# Design review: a minibinder against a PPOX class F420-dependent oxidoreductase

The target is a PPOX class F420-dependent oxidoreductase from an Acidimicrobiia bacterium.

Target sequence: MLTDKARRLAEGANYAVVSSVLPSGQPQSHVMWVDTDGSDILINTLEGRQKLKNMEANPLVTITIINGTDFFDWVEIRGRVTSIEDGEAATAHIDKLSEQYFGGPFGGPRSPRAILRIKPERIVEHEPG

Starting binder sequence: NEEEEEEQEERLEWLESLLELLEEQAKYYEEKGGNEDDPNPEEQDRMANAALLEAARKVYAAQ

A model of the two together, with the target as the first chain:
Amino acid sequence: MLTDKARRLAEGANYAVVSSVLPSGQPQSHVMWVDTDGSDILINTLEGRQKLKNMEANPLVTITIINGTDFFDWVEIRGRVTSIEDGEAATAHIDKLSEQYFGGPFGGPRSPRAILRIKPERIVEHEPG
Amino acid sequence: NEEEEEEQEERLEWLESLLELLEEQAKYYEEKGGNEDDPNPEEQDRMANAALLEAARKVYAAQ
């Protein structure tokens, strides 16, 4: 389950790195936007991207979220993809993410997109000293 | 003391490694435009990477 800290970081305009597994077994990382519905982490990507192919083939995902105002305050969320949703919901979601991070509607390609829902399985928290 | 200096050096090394990675990724997004597996840079990724790179530069400069 999400901890209070992980939820707080996922709800703000912080910095996230999402790591997925390539067909070779090599981890691949992307800096991307994240949010949460309170229980799971949600991410959004265009269809056809390597990160989506990775997560369709191997659901294991690690997400690191760094506090935007204190880089030494961060969480590592280990989990797995439990659902992939496309269509109008995914289009609306990229705008929601854009409002959270950029403060306006998303200016890039709005479709076809997918929402990936990631269920947390283990959370490691790092506090600044 | 020595322990505090070692911790600061490790944080700086971590920041330098992060900056190097982010600058390499930013260059890739600007130069490539994509390939067969990832034919166009995803605008979300570019925006997120640029924001983190800018923030990391500020944190590093404040050290």

Every structure and binding outcome here comes from computation, and none from measurement.

## The contact with target Y15, V31 and F71

Mutant 1 changes L to F at position 52, in the binder's second helix. In the starting design, which serves as the reference, L52 rests against target Y15, V31 and F71. Predicted binding deteriorates sharply. The mutant cannot be placed reliably on the target, so there are no new contacts to read. The larger ring may fit poorly in this version of the interface.

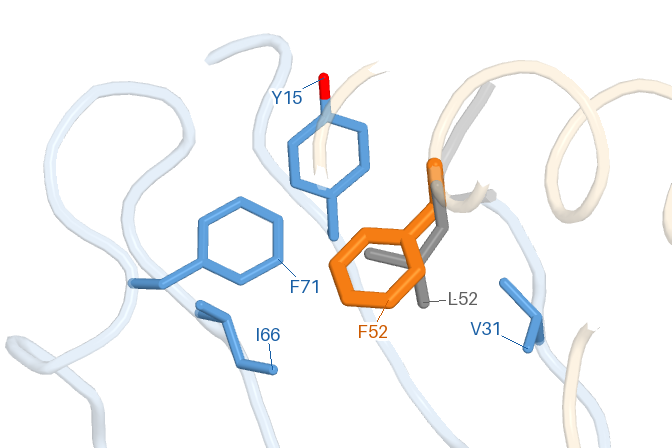
L to F at position 52, overlaid on the reference pose near target Y15, V31, I66 and F71, with the old side chain gray, the new one orange and target residues blue. In every panel, a dashed line is a polar contact in that particular model; the text goes by what most predictions agree on, which may be fewer bonds.

Mutant 2 changes the same contact, L to P at position 52. The edit leaves a far weaker predicted binder with no dependable pose. Proline probably distorts the helix while also removing much of leucine's nonpolar surface.

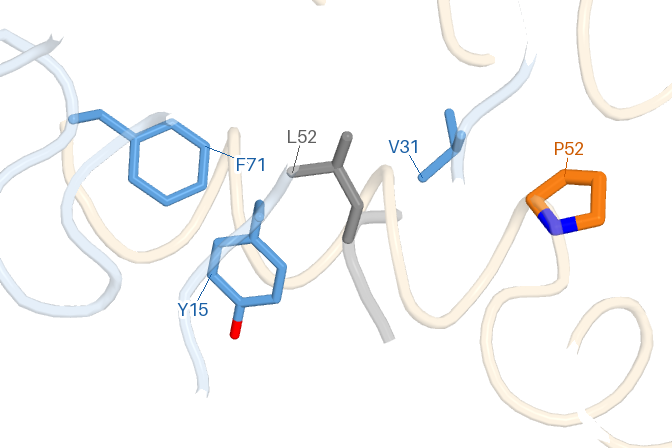
L to P at position 52, overlaid near target Y15, V31 and F71.

Mutant 3 changes L to Q at position 52. It is predicted to underperform the reference badly, and its placement is uncertain. Glutamine is close to leucine in size, which suggests that the cost lies in burying a polar amide against a hydrophobic patch.

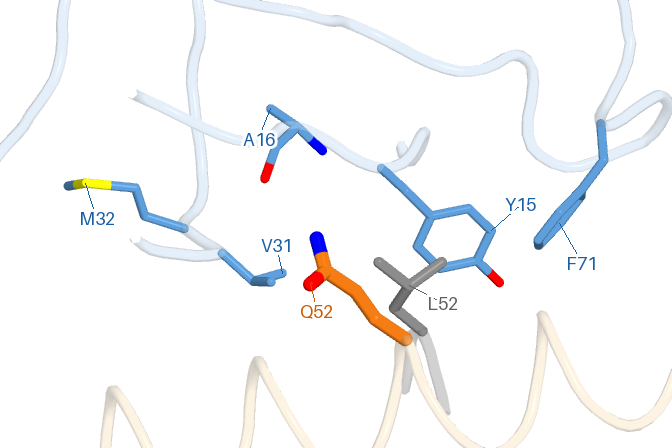
L to Q at position 52, overlaid near target Y15, V31, M32 and F71.

Mutant 4 combines N to H at position 1, L to F at position 52 and E to A at position 54. Of the old residues, only L52 touches the target consistently. Binding is expected to be much looser than the reference's. No clear pose emerges, and the added edits evidently fail to offset the loss seen with F52 alone.

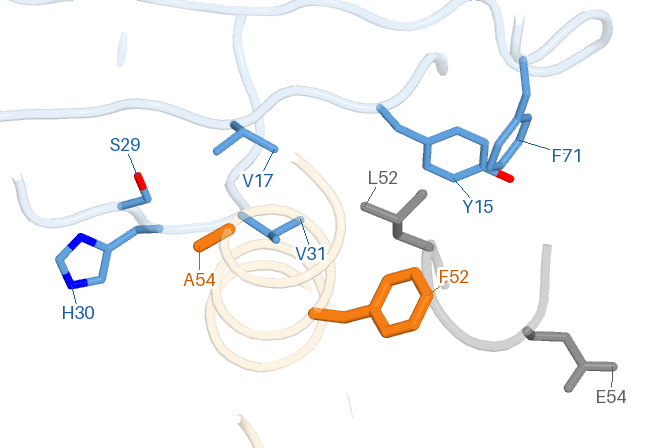
L to F at position 52 and E to A at position 54, overlaid near target Y15, H30, V31 and F71.

## Both helices and the loop between them

Mutant 5 changes L to K at position 15 and D to H at position 38. Binder L15, in the first helix, grazes target F71 and F72, while D38, in the binder's loop, brushes target R49 and Q50. Modelled binding deteriorates greatly, with no trustworthy pose. Either a charge beside two phenyl rings or the loss of an acid near an arginine could be responsible.

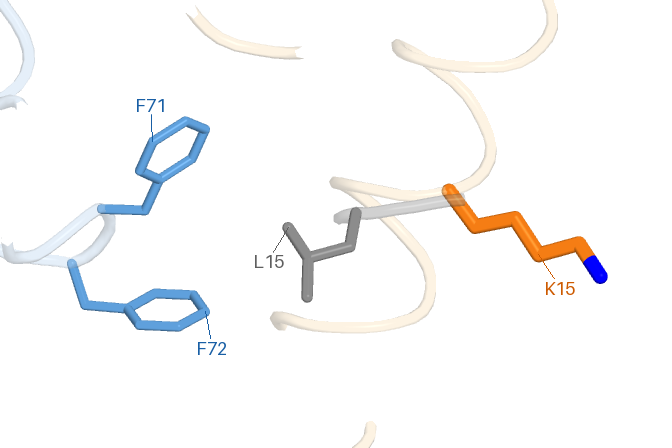
L to K at position 15, overlaid near target F71 and F72.

Mutant 6 changes A to R at position 48 and A to E at position 51, both in the second helix. Binder A48 sits against target V31 and M32, and binder A51 only just reaches target Y15. The pair leaves a much weaker predicted binder whose position is unresolved. Arginine plausibly lacks room where a methyl group fits, although neither edit is tested alone.

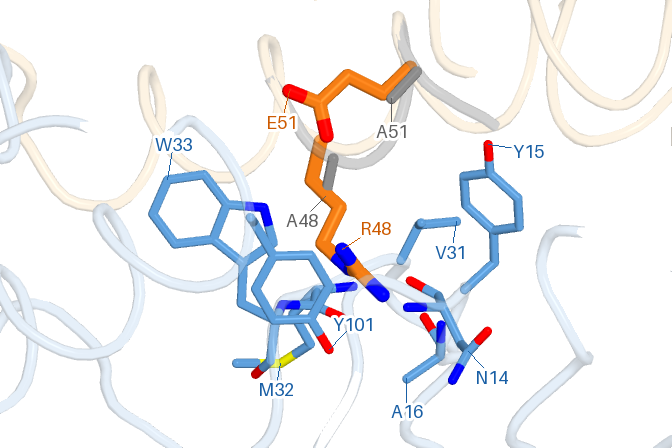
A to R at position 48 and A to E at position 51, overlaid near target Y15, V31, M32 and W33.

Mutant 7 changes Q to M at position 25, a first-helix residue in light contact with target S29 and V31. It falls far below the reference in the prediction and has no reliable placement. Such a faint original contact does not explain so large a loss.

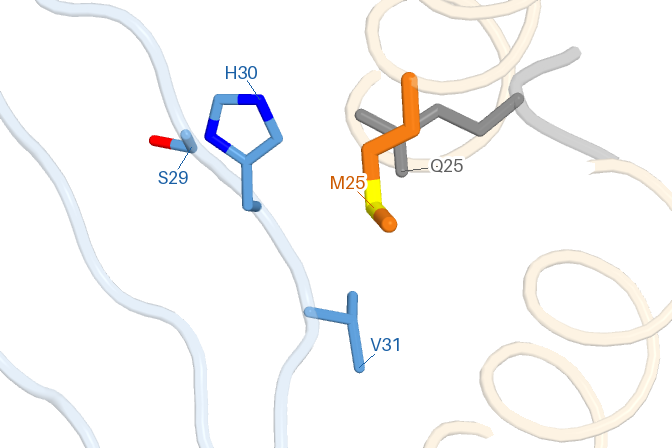
Q to M at position 25, overlaid near target S29, H30 and V31.

Mutant 8 changes L to K at position 52, replacing the leucine that meets target Y15, V31 and F71. Computed binding is far looser, and the pose is undetermined. As with glutamine, the likely cost is stripping water from a polar group, here a fully charged one.

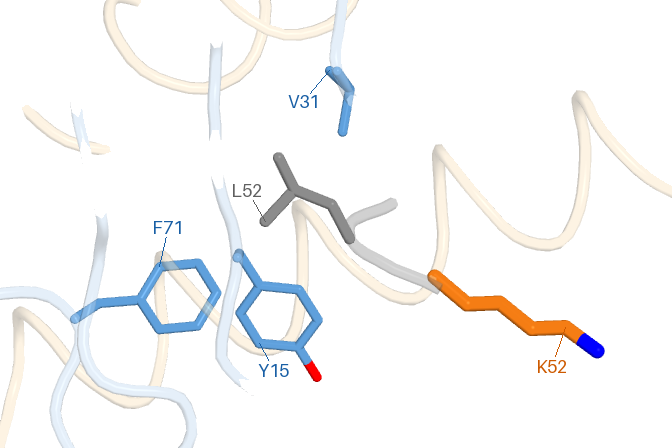
L to K at position 52, overlaid near target Y15, V31 and F71.

## From target F71 and F72 to the basic patch

Mutant 9 changes R to L at position 11, where the first helix lays an arginine against target F72. Predicted binding deteriorates steeply, leaving no credible pose. Hydrophobicity alone seems insufficient here. A long, flexible side chain may be needed to lie along the ring while keeping its charged tip in water.

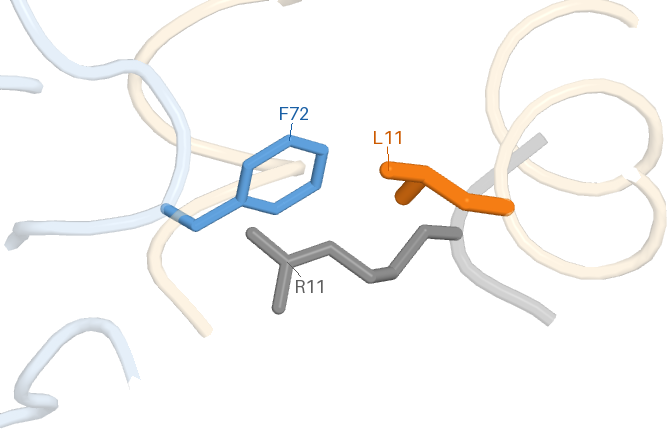
R to L at position 11, overlaid near target F72.

Mutant 10 changes L to Q at position 15, A to R at position 48 and A to K at position 56. The old residues respectively skim target F71 and F72, meet target V31 and M32, and lie against target F71. The edits leave a far weaker binder in the model, with no settled placement. All three put longer polar side chains at nonpolar contacts. Binder R48 is a suspect shared with mutant 6, but it is again not isolated.

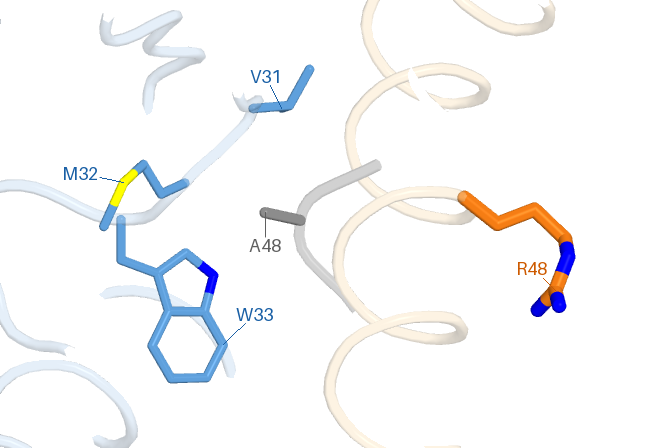
A to R at position 48, overlaid near target V31, M32 and W33.

Mutant 11 changes L to D at position 52 and A to K at position 55. Both old residues touch target Y15 and F71, and the leucine also reaches target V31. The mutant is predicted to underperform the reference by a wide margin, and its contacts cannot be assigned. Two charges on neighbouring helical turns probably spoil the nonpolar face that covers these rings.

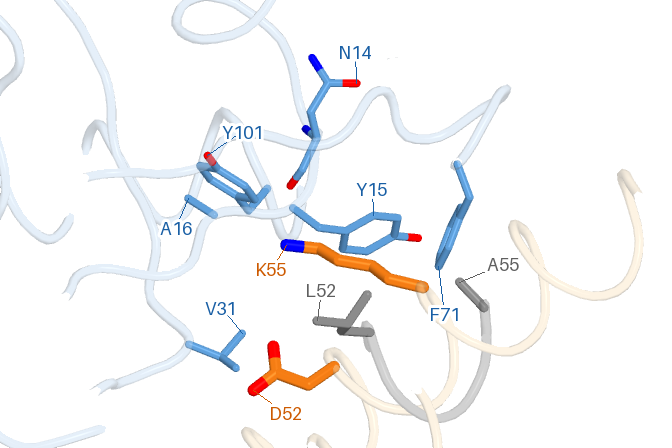
L to D at position 52 and A to K at position 55, overlaid near target Y15, V31 and F71.

Mutant 12 changes E to Y at position 42, D to P at position 45 and L to A at position 52. Binder E42 touches target L46 and forms a salt bridge with target R113, binder D45 pairs with target K51, and binder L52 covers the hydrophobic patch. Binding is expected to be much looser, and no firm pose is found. Losing two salt bridges, placing proline in a helix and shrinking a hydrophobic contact could each contribute.

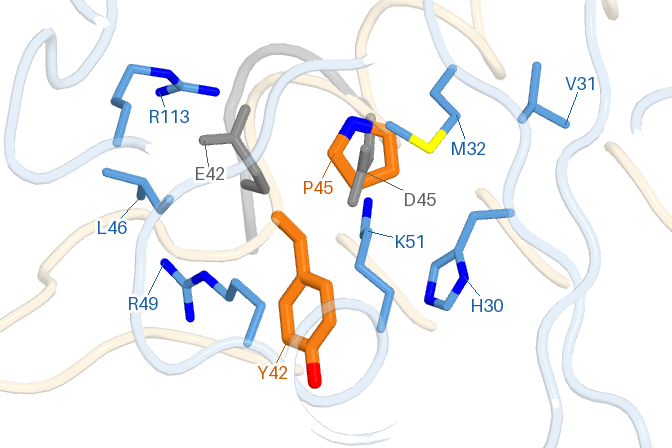
E to Y at position 42 and D to P at position 45, overlaid near target L46, R49, K51 and R113.

Mutant 13 changes L to N at position 18, a first-helix contact with target F71. Computed binding deteriorates severely, and the binder's location becomes uncertain. Both helices normally surround this target ring, and a shorter, polar asparagine probably leaves one side poorly covered.

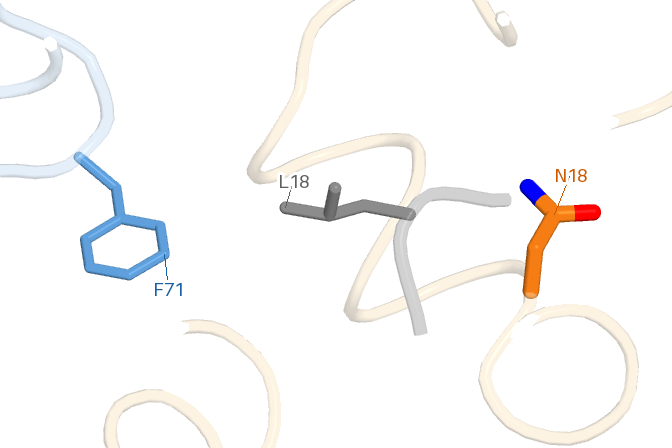
L to N at position 18, overlaid near target F71.

Mutant 14 changes R to K at position 11, which lies against target F72, and A to E at position 51, which grazes target Y15. The edits leave a stronger predicted binder, and both carry forward into the new reference.

Binder K11 keeps the contact with target F72, fitting the idea that a long, charged side chain suits this spot. Binder E51 now rests against target Y15 and hydrogen bonds to it. Elsewhere, binder L18 reaches target I66 and binder E42 gains contacts with target T45 and R49, while binder E43 and Q44 give up some of theirs. The bond from binder E51 is a plausible source of the gain, but the two edits cannot be separated. Its acceptance here does strengthen the suspicion of binder R48 in mutant 6.

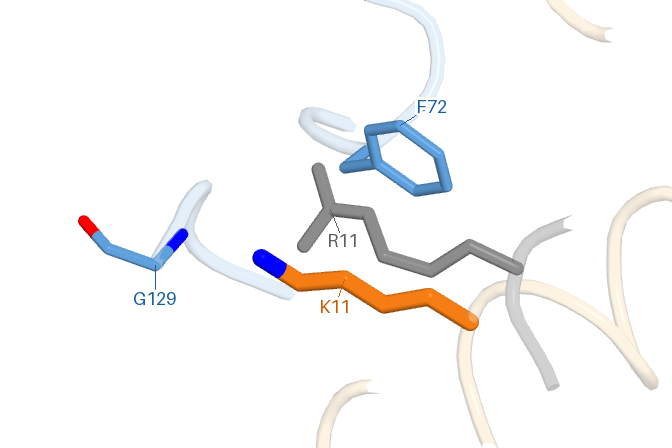
R to K at position 11, with target F72 and G129.

Mutant 15 changes K to H at position 32, a first-helix site with no lasting target contact. It outperforms the reference in the prediction and replaces it, so H32 is kept. The histidine makes no steady contact either, and binder E42 loses its contact with target R49 and a salt bridge to target K51. These changes do not explain the gain.

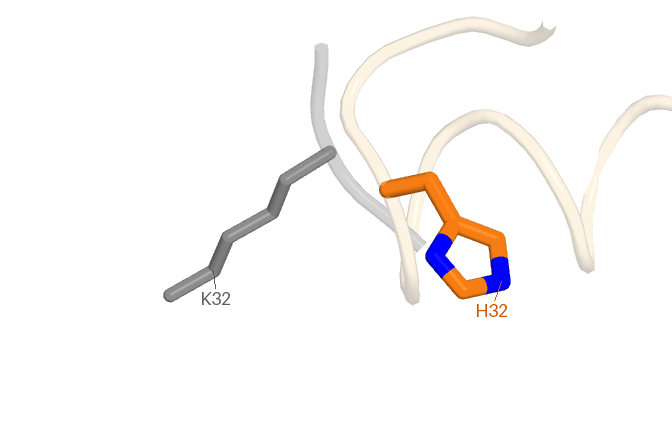
K to H at position 32, with no target residue close enough to draw.

## The Y15 patch and the target loop around R49

Mutant 16 changes E to A at position 51 and L to F at position 52. Binder E51 hydrogen bonds to target Y15, and binder L52 meets target Y15, V31 and F71. Predicted binding is looser than the reference's. The phenylalanine keeps leucine's partners, but the alanine only brushes target Y15. The lost hydrogen bond is a reasonable explanation, though the larger ring may share the cost.

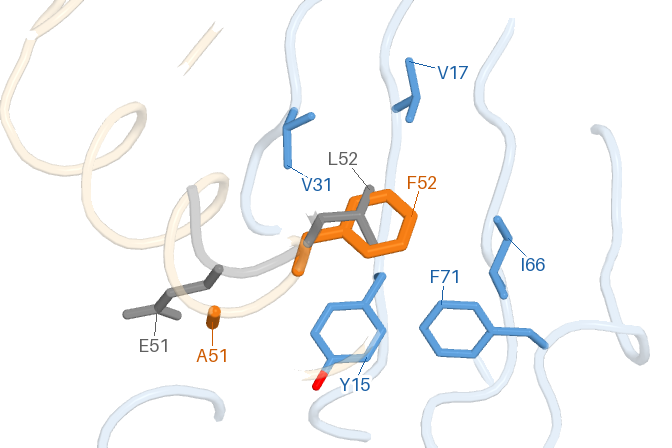
L to F at position 52 and E to A at position 51, with target Y15, V17, V31, I66 and F71.

Mutant 17 repeats E to A at position 51 and L to F at position 52, and adds E to D at position 42. Binder E42 touches target L46, hydrogen bonds to its backbone and pairs with target R113. Modelled binding deteriorates relative to the reference. The aspartate preserves those interactions and adds a salt bridge to target R49, so a shorter acid appears workable. The hydrogen bond to target Y15 is again missing, and the added charge pairing apparently does not make up for the helix edits.

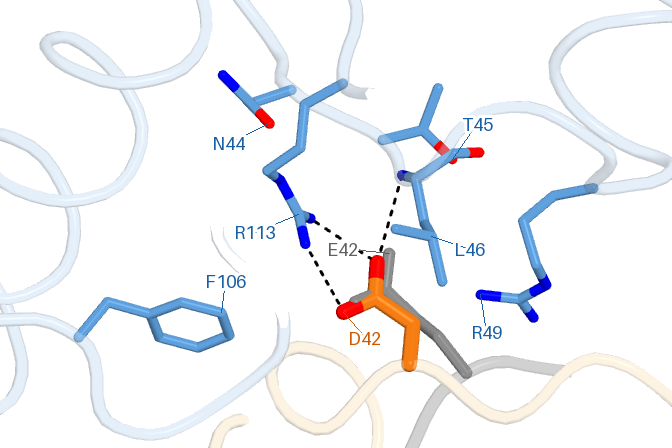
E to D at position 42, with target L46, R49 and R113.

Mutant 18 changes E to L at position 36, P to V at position 41 and L to F at position 52. In the binder's loop, E36 has no regular partner and P41 lightly touches target R49, while binder L52 still meets target Y15, V31 and F71. The edits leave a stronger predicted binder, and all three enter the reference.

The pose shifts. Binder L36 grazes target R49, and binder V41 and D38 form backbone hydrogen bonds to that arginine. Binder P39 settles against target Q50 with a hydrogen bond between their backbones, while binder D37 and D38 release contacts with target L22, Q28 and H30. Binder F52 covers the same residues as leucine did. Replacing proline may let the loop rearrange into a pose that accommodates the ring. Binder E51 is also present, unlike in every earlier F52 mutant, so no single edit can take the credit.

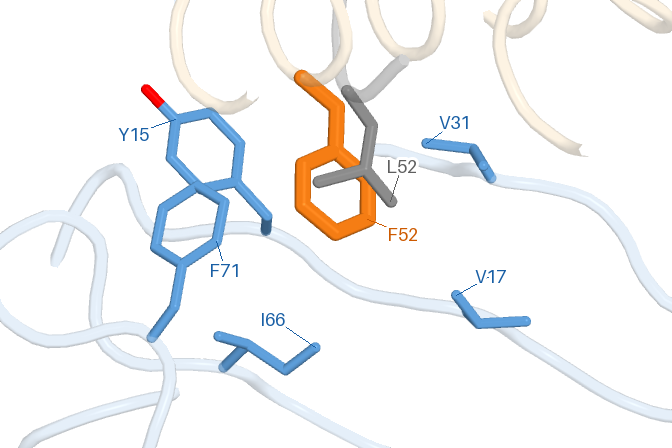
L to F at position 52, with target Y15, V17, V31, I66 and F71.

Mutant 19 changes E to K at position 42 and E to K at position 43. Binder E42 bonds to the backbone of target L46 and pairs with target R113, while binder E43 lies against target F106 and G108. The mutant is predicted to underperform the reference heavily and cannot be positioned with confidence. The charge reversals probably turn attraction into repulsion near target R49, K51 and R113.

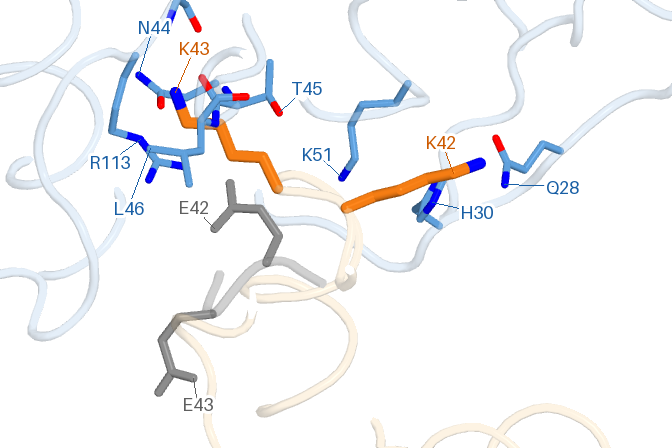
E to K at positions 42 and 43, overlaid near target L46, K51 and R113.

## The interface as a whole

The best design is mutant 18, which has a confidently modelled interface and far better predicted binding than the start. It carries R to K at position 11, K to H at position 32, E to L at position 36, P to V at position 41, A to E at position 51 and L to F at position 52.

Final binder sequence: NEEEEEEQEEKLEWLESLLELLEEQAKYYEEHGGNLDDPNVEEQDRMANAEFLEAARKVYAAQ

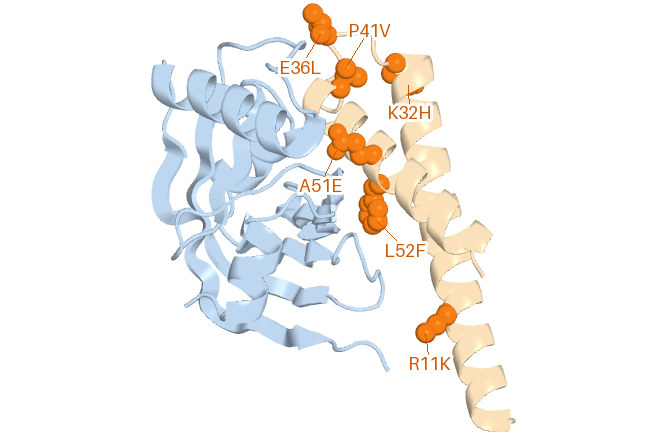
The whole final complex, with the target pale blue, the binder pale orange and the side chains that differ from the start as orange spheres.

The predictions favor a nonpolar face over target Y15, V31, F71 and F72, built from binder W14, L15, L18, A55, A56, V59 and a hydrophobic residue at position 52. Leucine suits that position in the starting pose, whereas phenylalanine appears in an improved design only alongside binder E51 and the edited loop. Position 11 appears to prefer lysine or arginine.

In the middle of the modelled interface, binder Q44 hydrogen bonds to the backbone of target W33 and N44, binder M47 meets target W33, F102 and F106, and the small binder A48 fits against target V31, M32 and W33. Binder E51 is present in every improved design, though its hydrogen bond finally goes to target W33 rather than Y15. At the basic patch, the predictions favor acids at binder positions 42 and 45, facing target R113 and K51, and a loop whose backbone can bond to target R49 and Q50.

They disfavor proline or polar residues at binder position 52, asparagine at 18, leucine at 11 and, for unclear reasons, methionine at 25. On the weaker evidence of combined edits, they also argue against arginine at 48, polar or charged residues at 15, 55 and 56, and lysines at 42 and 43.